# Designing a minibinder against a tail terminator

The target is a tail terminator protein from Oxalobacteraceae, possibly a single domain of it. The site is a face of strands bordered by loops, mixing charged and aromatic side chains.

Target sequence: MTSAFLKITAAIVAKLGSSADIGVRIYQARDRAIPEAEPAAINVQFDGGLPTRGAILGAPVDWDSRFVIELYVRTNTETPDAAVDPLLIAVYREMASDPSLGGLTTDIGEPVIDAEYSSEGKKTGWVRMTYPVQHRTTNMTLE

Starting binder, 74 residues: SEERRERLAREMRELAKDPRLREKAYDRMQPFMPEDDAKAASNISEFIERNVDMMAENMPKALERIIERLRRLR

The two are predicted to dock like this:
Amino acid sequence: MTSAFLKITAAIVAKLGSSADIGVRIYQARDRAIPEAEPAAINVQFDGGLPTRGAILGAPVDWDSRFVIELYVRTNTETPDAAVDPLLIAVYREMASDPSLGGLTTDIGEPVIDAEYSSEGKKTGWVRMTYPVQHRTTNMTLE
Amino acid sequence: SEERRERLAREMRELAKDPRLREKAYDRMQPFMPEDDAKAASNISEFIERNVDMMAENMPKALERIIERLRRLR
């Protein structure tokens, strides 16, 4: 048995992993350091959700959930923002391409985007995309 | 701001007192910092202590998100 949150997270990972325009390692709820040999990477994780229960007995629960996609780049030659930009564009395109995520979701909205860049030591870029996702679970389950 | 930087650095140091959270803090901070893999593995506490201030100064948003995740793991 797998919750809707984990199913959606895994589906995002799979979708990004199948993209020819991304081509970097994609972590699901990253629990380890990114090897130095990987100058770019993506992490996908569930960030929380707000349920709304219908008044009718037995009705499905509607969720407004948040899924985070983080982009990491390390570069020696480009500015960090230029280095992360191709990944940002590719991820946005993939997430926009199927708002139902193969039927797992009702909708995927526009992301809230935060970014930070550092030139101290190794040039690094970090972009955090928080996607609002509307989906449902059956009454009394998280499925 | 200098106050935000000091607060974030203090919070990270407090969380890093727990050995389990310390290892997770290293894993989350490492992509943002120069890495000495052999040295960092044997001295995670020193890695965090040396780099938390630099991260708080240069990437406070990223550090804040790491802190939030670690607090959820407590």

All structures and binding effects here are computed predictions, not measurements.

At the start, binder helix 2 lies against the target's R30–I34 loop and Y72, while helix 5 crosses target strands bearing D47, D114, E116, W126 and R128. Every swap is made in the binder and judged against the working design, the best so far.

## Design 1: K61E

Could K61E boost binding to the target?

Result: No, predicted binding drops sharply. Binder K61, in helix 5, forms a salt bridge with target D114 and lies against target E116. Glutamate would put a negative charge beside both acids, which probably explains why no reliable pose emerges. The starting binder remains the working design.

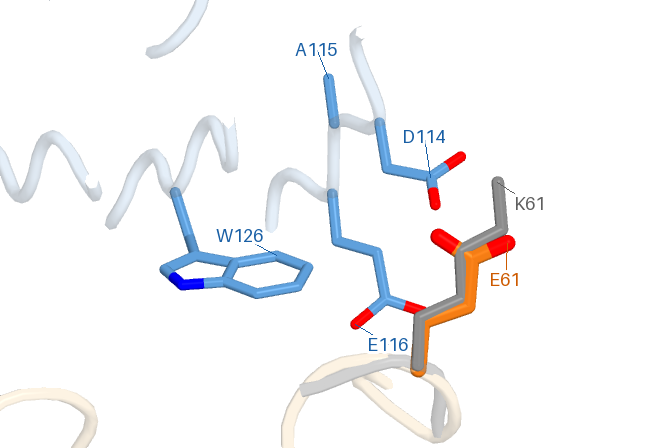
K61E laid onto the earlier pose near target D114, E116 and W126, with the old side chain gray, the new one orange and target residues blue. In every panel, a dashed line is a polar contact in that particular model; the text follows the consensus of the predictions, so the two can differ.

## Design 2: M54Y, M59R, P60W, R69E

Up, down or flat: binding after these four swaps?

Result: Far down, in the prediction. Binder loop residue M59 rests on target E116 and S118, while the other three only graze the target. With no trustworthy pose, the loss cannot be assigned to one swap.

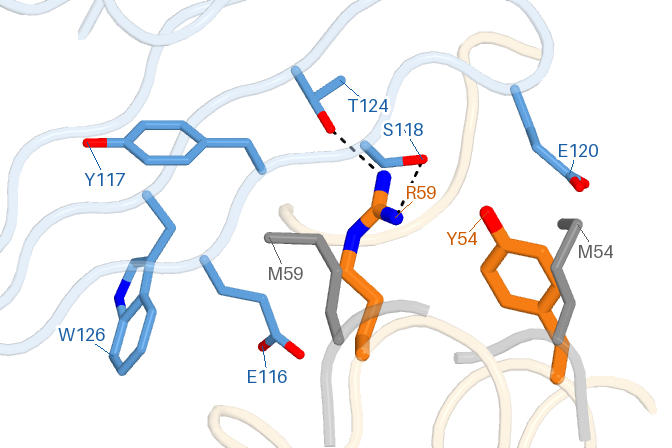
M59R and M54Y near target E116, S118 and E120.

## Design 3: M59E, K61V

If built, would the M59E, K61V variant beat the working design?

Result: Probably not; it is predicted to fall far short, with no dependable pose. Glutamate adds an acid near target E116, and valine cannot pair with target D114. Either could hurt.

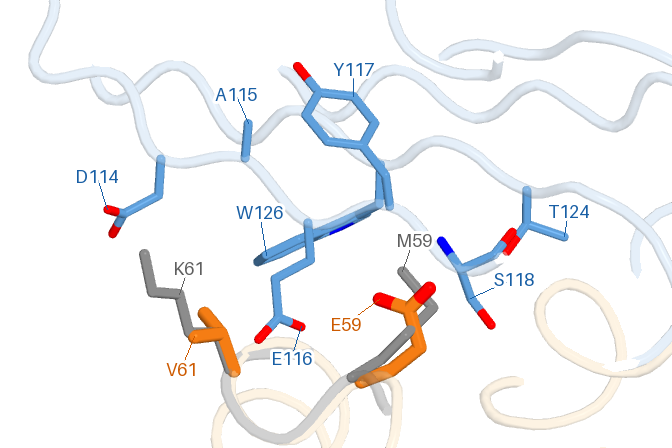
M59E and K61V laid onto the earlier pose near target D114, E116 and S118.

## Design 4: Y26F, D27F, R28E, Q30L

Could these helix 2 swaps strengthen binding?

Result: No, they likely weaken it. Binder D27 and R28 hydrogen-bond with target R30, and binder Q30 with the backbone of target I34. Losing polar side chains here may outweigh relieving the repulsion between the arginines, but the pose is too uncertain to tell.

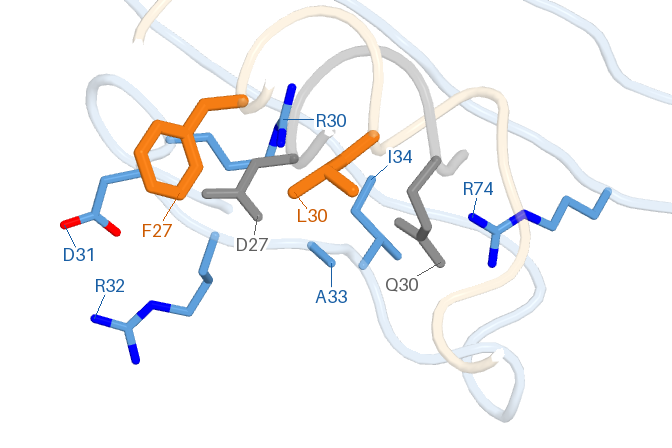
D27F and Q30L beside the target's R30–I34 loop.

## Design 5: P31M, M59Y

With P31M and M59Y, does binding rise, fall or hold?

Result: It is predicted to fall steeply. Binder P31, in helix 2, nestles against target I34 and Y72, a fit that flexible methionine may not reproduce. Position 59 changes too, and without a reliable pose the effects cannot be separated.

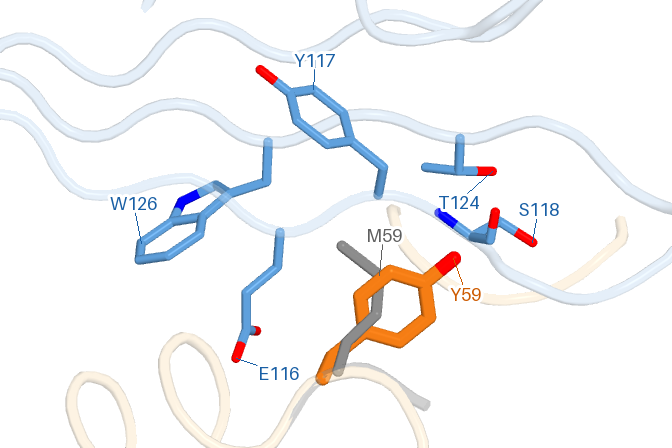
M59Y near target E116, S118 and T124.

## Design 6: M59Y, K61V

Would a binder carrying M59Y and K61V outdo the working design?

Result: Probably not; predicted binding is far weaker and the placement uncertain. Valine again gives up the salt bridge to target D114, a plausible cause, though the tyrosine is not tested alone.

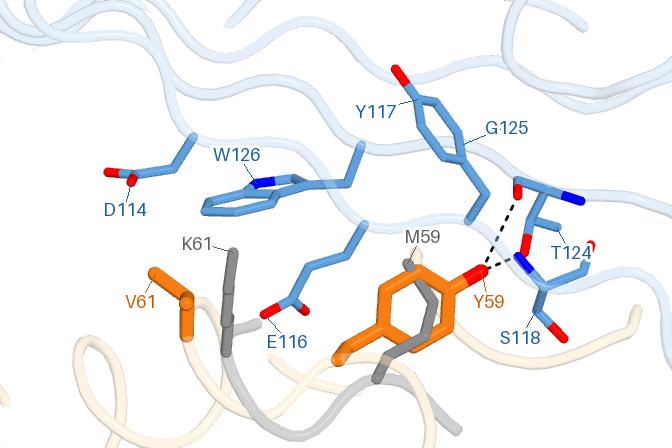
M59Y and K61V near target D114, E116 and S118.

## Design 7: Q30M, K39M

Could Q30M and K39M improve affinity?

Result: No, they likely reduce it greatly, and no credible pose remains. Binder Q30 sits on target A33 and hydrogen-bonds to the backbone of target I34, a polar role that methionine suits poorly. Binder K39, in helix 3, has no stable target contact but could matter indirectly.

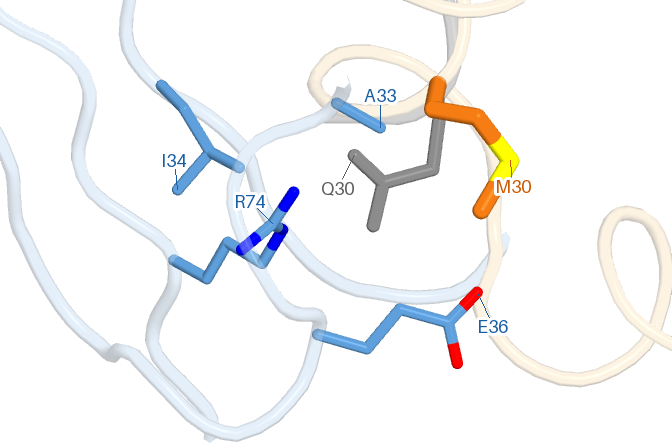
Q30M near target A33 and I34.

## Design 8: R65W

Up, down or flat: binding after R65W?

Result: Far up, as modelled. Binder R65, in helix 5, lies on target W126 and R128, placing two positive charges together. Tryptophan keeps both contacts, spreads onto target D47, V68 and E70, and hydrogen-bonds to E70. Broader packing and lost repulsion probably explain the gain.

Binder R69 and R72 also form new bonds to target D47, while binder R28 leaves target R30. This becomes the working design.

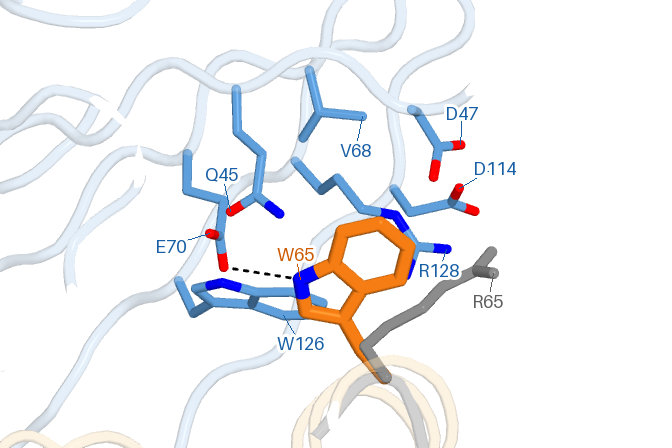
R65W among target D47, V68, E70, W126 and R128.

## Design 9: A38K

If built, would the A38K variant bind better than the working design?

Result: Probably not; they are predicted to be about even. Alanine at this helix 3 position has no lasting contact, whereas lysine reaches target E36 and forms a salt bridge. Water may compete with such a pair, leaving little gain. The swap is not kept.

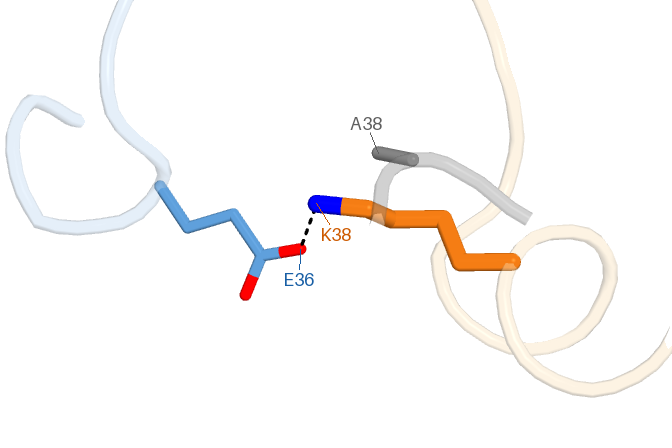
A38K near target E36, with the old binder laid onto the new pose.

## Design 10: D27Y, M59Y

Could D27Y and M59Y boost binding?

Result: Yes, they likely do. Binder Y27 keeps the backbone hydrogen bond to target R30 and extends its packing from target R32 to D31 and A33. Binder Y59 adds packing on target T124 and hydrogen-bonds to the backbone of target S118, K122 and T124.

Tyrosine's ring and hydroxyl seem suited to these partly polar surfaces, though neither swap earns the credit alone. M59Y's earlier losses may reflect its companion swaps or the absence of W65. Both tyrosines join the working design.

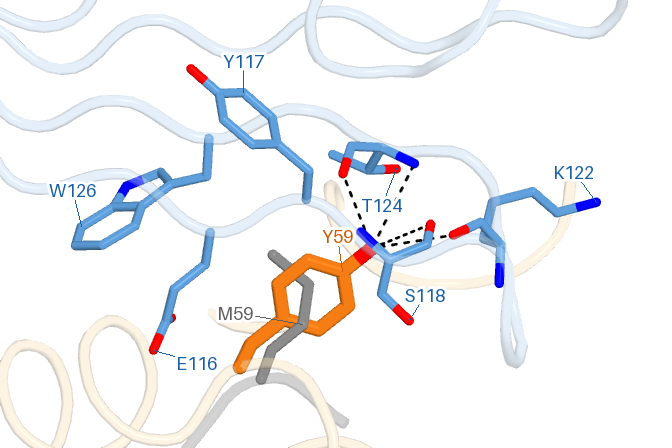
M59Y near target S118, K122 and T124.

## Design 11: F32Y, M54Y, M55F, A62L

Does binding go up, down or stay flat with these swaps?

Result: Up, by prediction. Binder Y32, in helix 2, stays on target Y72 and W126, trading target T124 for G125. In helix 4, binder Y54 hydrogen-bonds to target S118 and packs against target E120, which methionine only brushed. Binder L62 keeps alanine's contacts with target E116 and W126, and binder F55 makes no steady contact.

Elsewhere some bonds break and others form, including a salt bridge from binder D36 to target K122. No swap is isolated, and all four are carried forward.

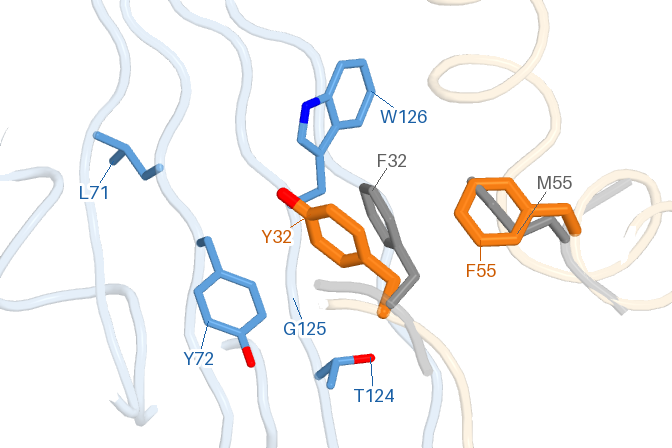
F32Y and M55F with target Y72, G125 and W126.

## Design 12: Q30S, Y32F, K61L, L62D

Would this variant, once built, beat the working design?

Result: Probably not; it is predicted to trail badly, with no reliable pose. Binder L61 cannot form the bridge to target D114, D62 brings an acid near target E116, and S30 may be too short to reach target I34. Any of these, or removing the hydroxyl at binder position 32, could contribute.

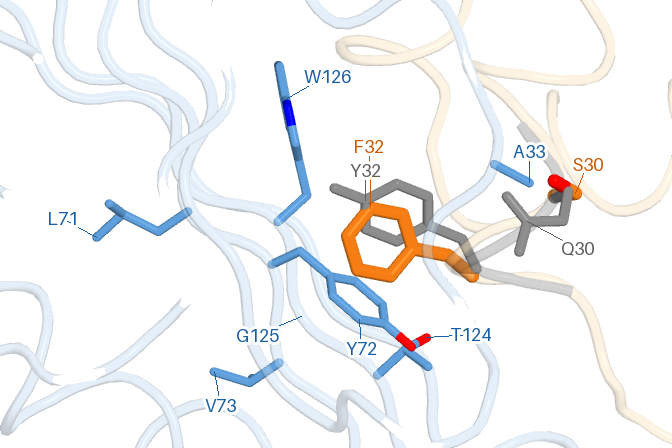
Y32F and Q30S laid onto the earlier pose near target A33, Y72 and W126.

## Design 13: E35K, A41S

Could E35K and A41S tighten binding?

Result: No, binding likely stays level. Binder loop position 35 only grazes target K122 with either charge, and position 41, in helix 3, makes no stable contact before or after. Neither swap is kept.

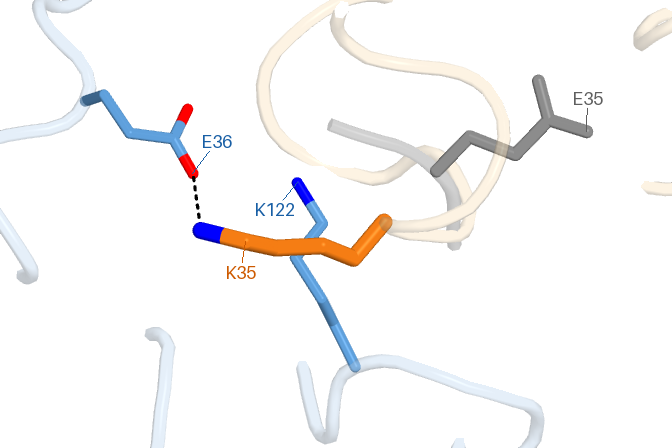
E35K near target E36 and K122.

## Design 14: P31Y, M33L, K61Y, R69K

Up, down or flat after these swaps?

Result: Steeply down in the model, with the pose unresolved. Tyrosine may crowd the spot where binder P31 meets target I34 and Y72, and K61Y removes the charge that pairs with target D114. M33L and R69K are milder chemically, but are not tested separately.

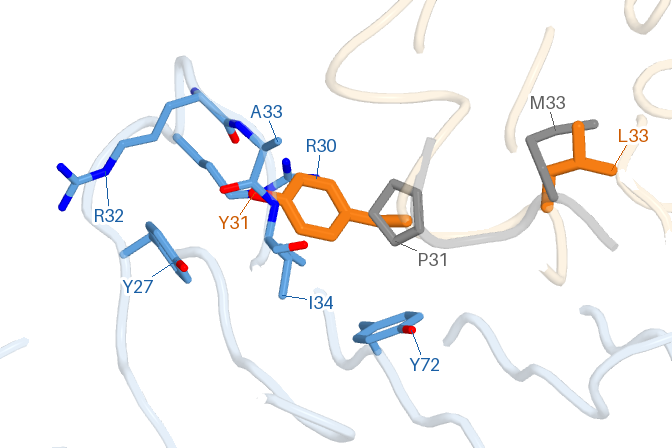
P31Y and M33L laid onto the earlier pose near target A33, I34 and Y72.

## Design 15: D36L, Y59W, K61D, L62F

If built, would this variant surpass the working design?

Result: Probably not; it is expected to fall far short, with no convincing pose. The swaps remove the side chains bridging to target K122 and D114, take away the hydroxyl of binder Y59, and add bulk beside target W126. Their separate costs are unknown.

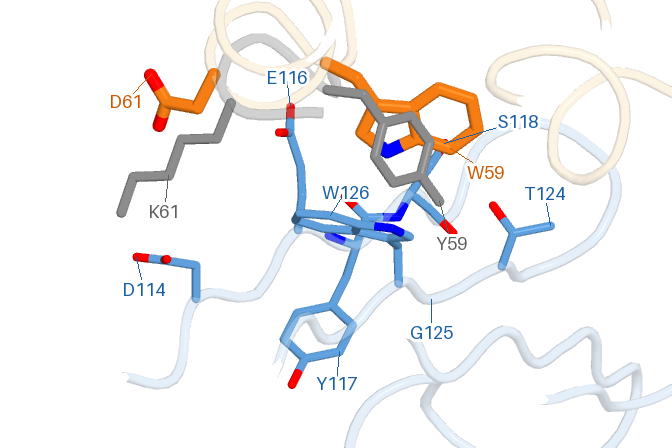
Y59W and K61D near target D114, E116, S118 and T124.

## Design 16: P60A

Could P60A boost binding?

Result: No, binding likely holds about steady. Binder P60, in helix 5, rests on target E116. Alanine frees a backbone NH and hydrogen-bonds to that residue. Meanwhile, binder W65 loses its bond to target E70, and binder D36 its bridge to target K122, perhaps cancelling the gain. Proline stays.

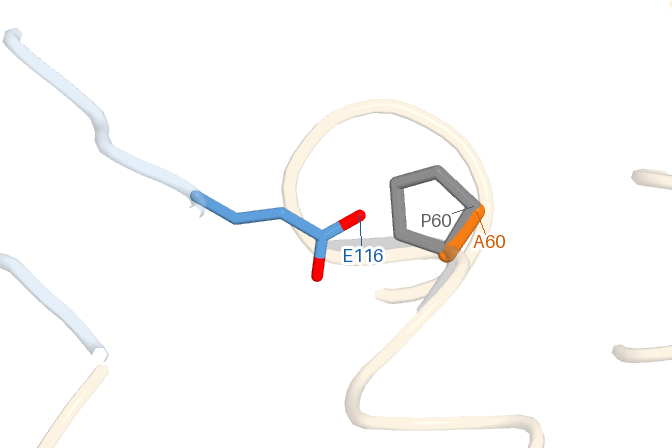
P60A beside target E116.

## Design 17: F47Q

Does binding rise, fall or hold after F47Q?

Result: It is predicted to fall sharply, leaving no dependable pose. Binder F47, in helix 4, has no steady target contact, so the interface does not explain this. A polar replacement may disturb the binder's own hydrophobic packing.

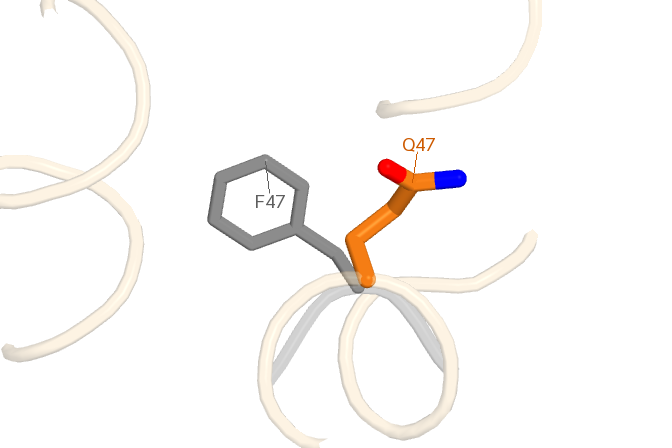
F47Q laid onto the earlier pose, with no target residue close enough to draw.

## What this target wants

Design 11 is the best overall, with a confidently modelled interface and far better predicted binding than the start. It carries D27Y, F32Y, M54Y, M55F, M59Y, A62L and R65W.

Final sequence: SEERRERLAREMRELAKDPRLREKAYYRMQPYMPEDDAKAASNISEFIERNVDYFAENYPKLLEWIIERLRRLR

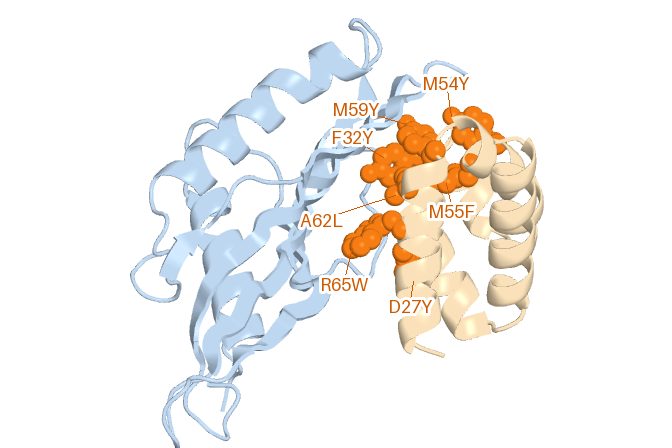
The final complex, with the target pale blue, the binder pale orange and side chains that differ from the start as orange spheres.

The predictions favor aromatic side chains that can also hydrogen-bond. The clearest case is tryptophan at binder position 65, over target V68, E70 and W126. Tyrosines are favored in groups: binder 27 on the target's R30–A33 stretch, 32 on target Y72 and W126, and 54 and 59 around target S118.

They also favor keeping binder K61 opposite target D114, since every design replacing it is predicted to bind far worse. Binder R69 and R72 supply further positive charge for target D47. Binder Q30 and P31 look worth keeping beside target I34, though they are only changed alongside other swaps.

The predictions argue against an acid near target D114 and E116, a positive charge beside target R128, and a polar replacement for binder F47. Adding lysine at binder position 35 or 38 brings no clear predicted gain.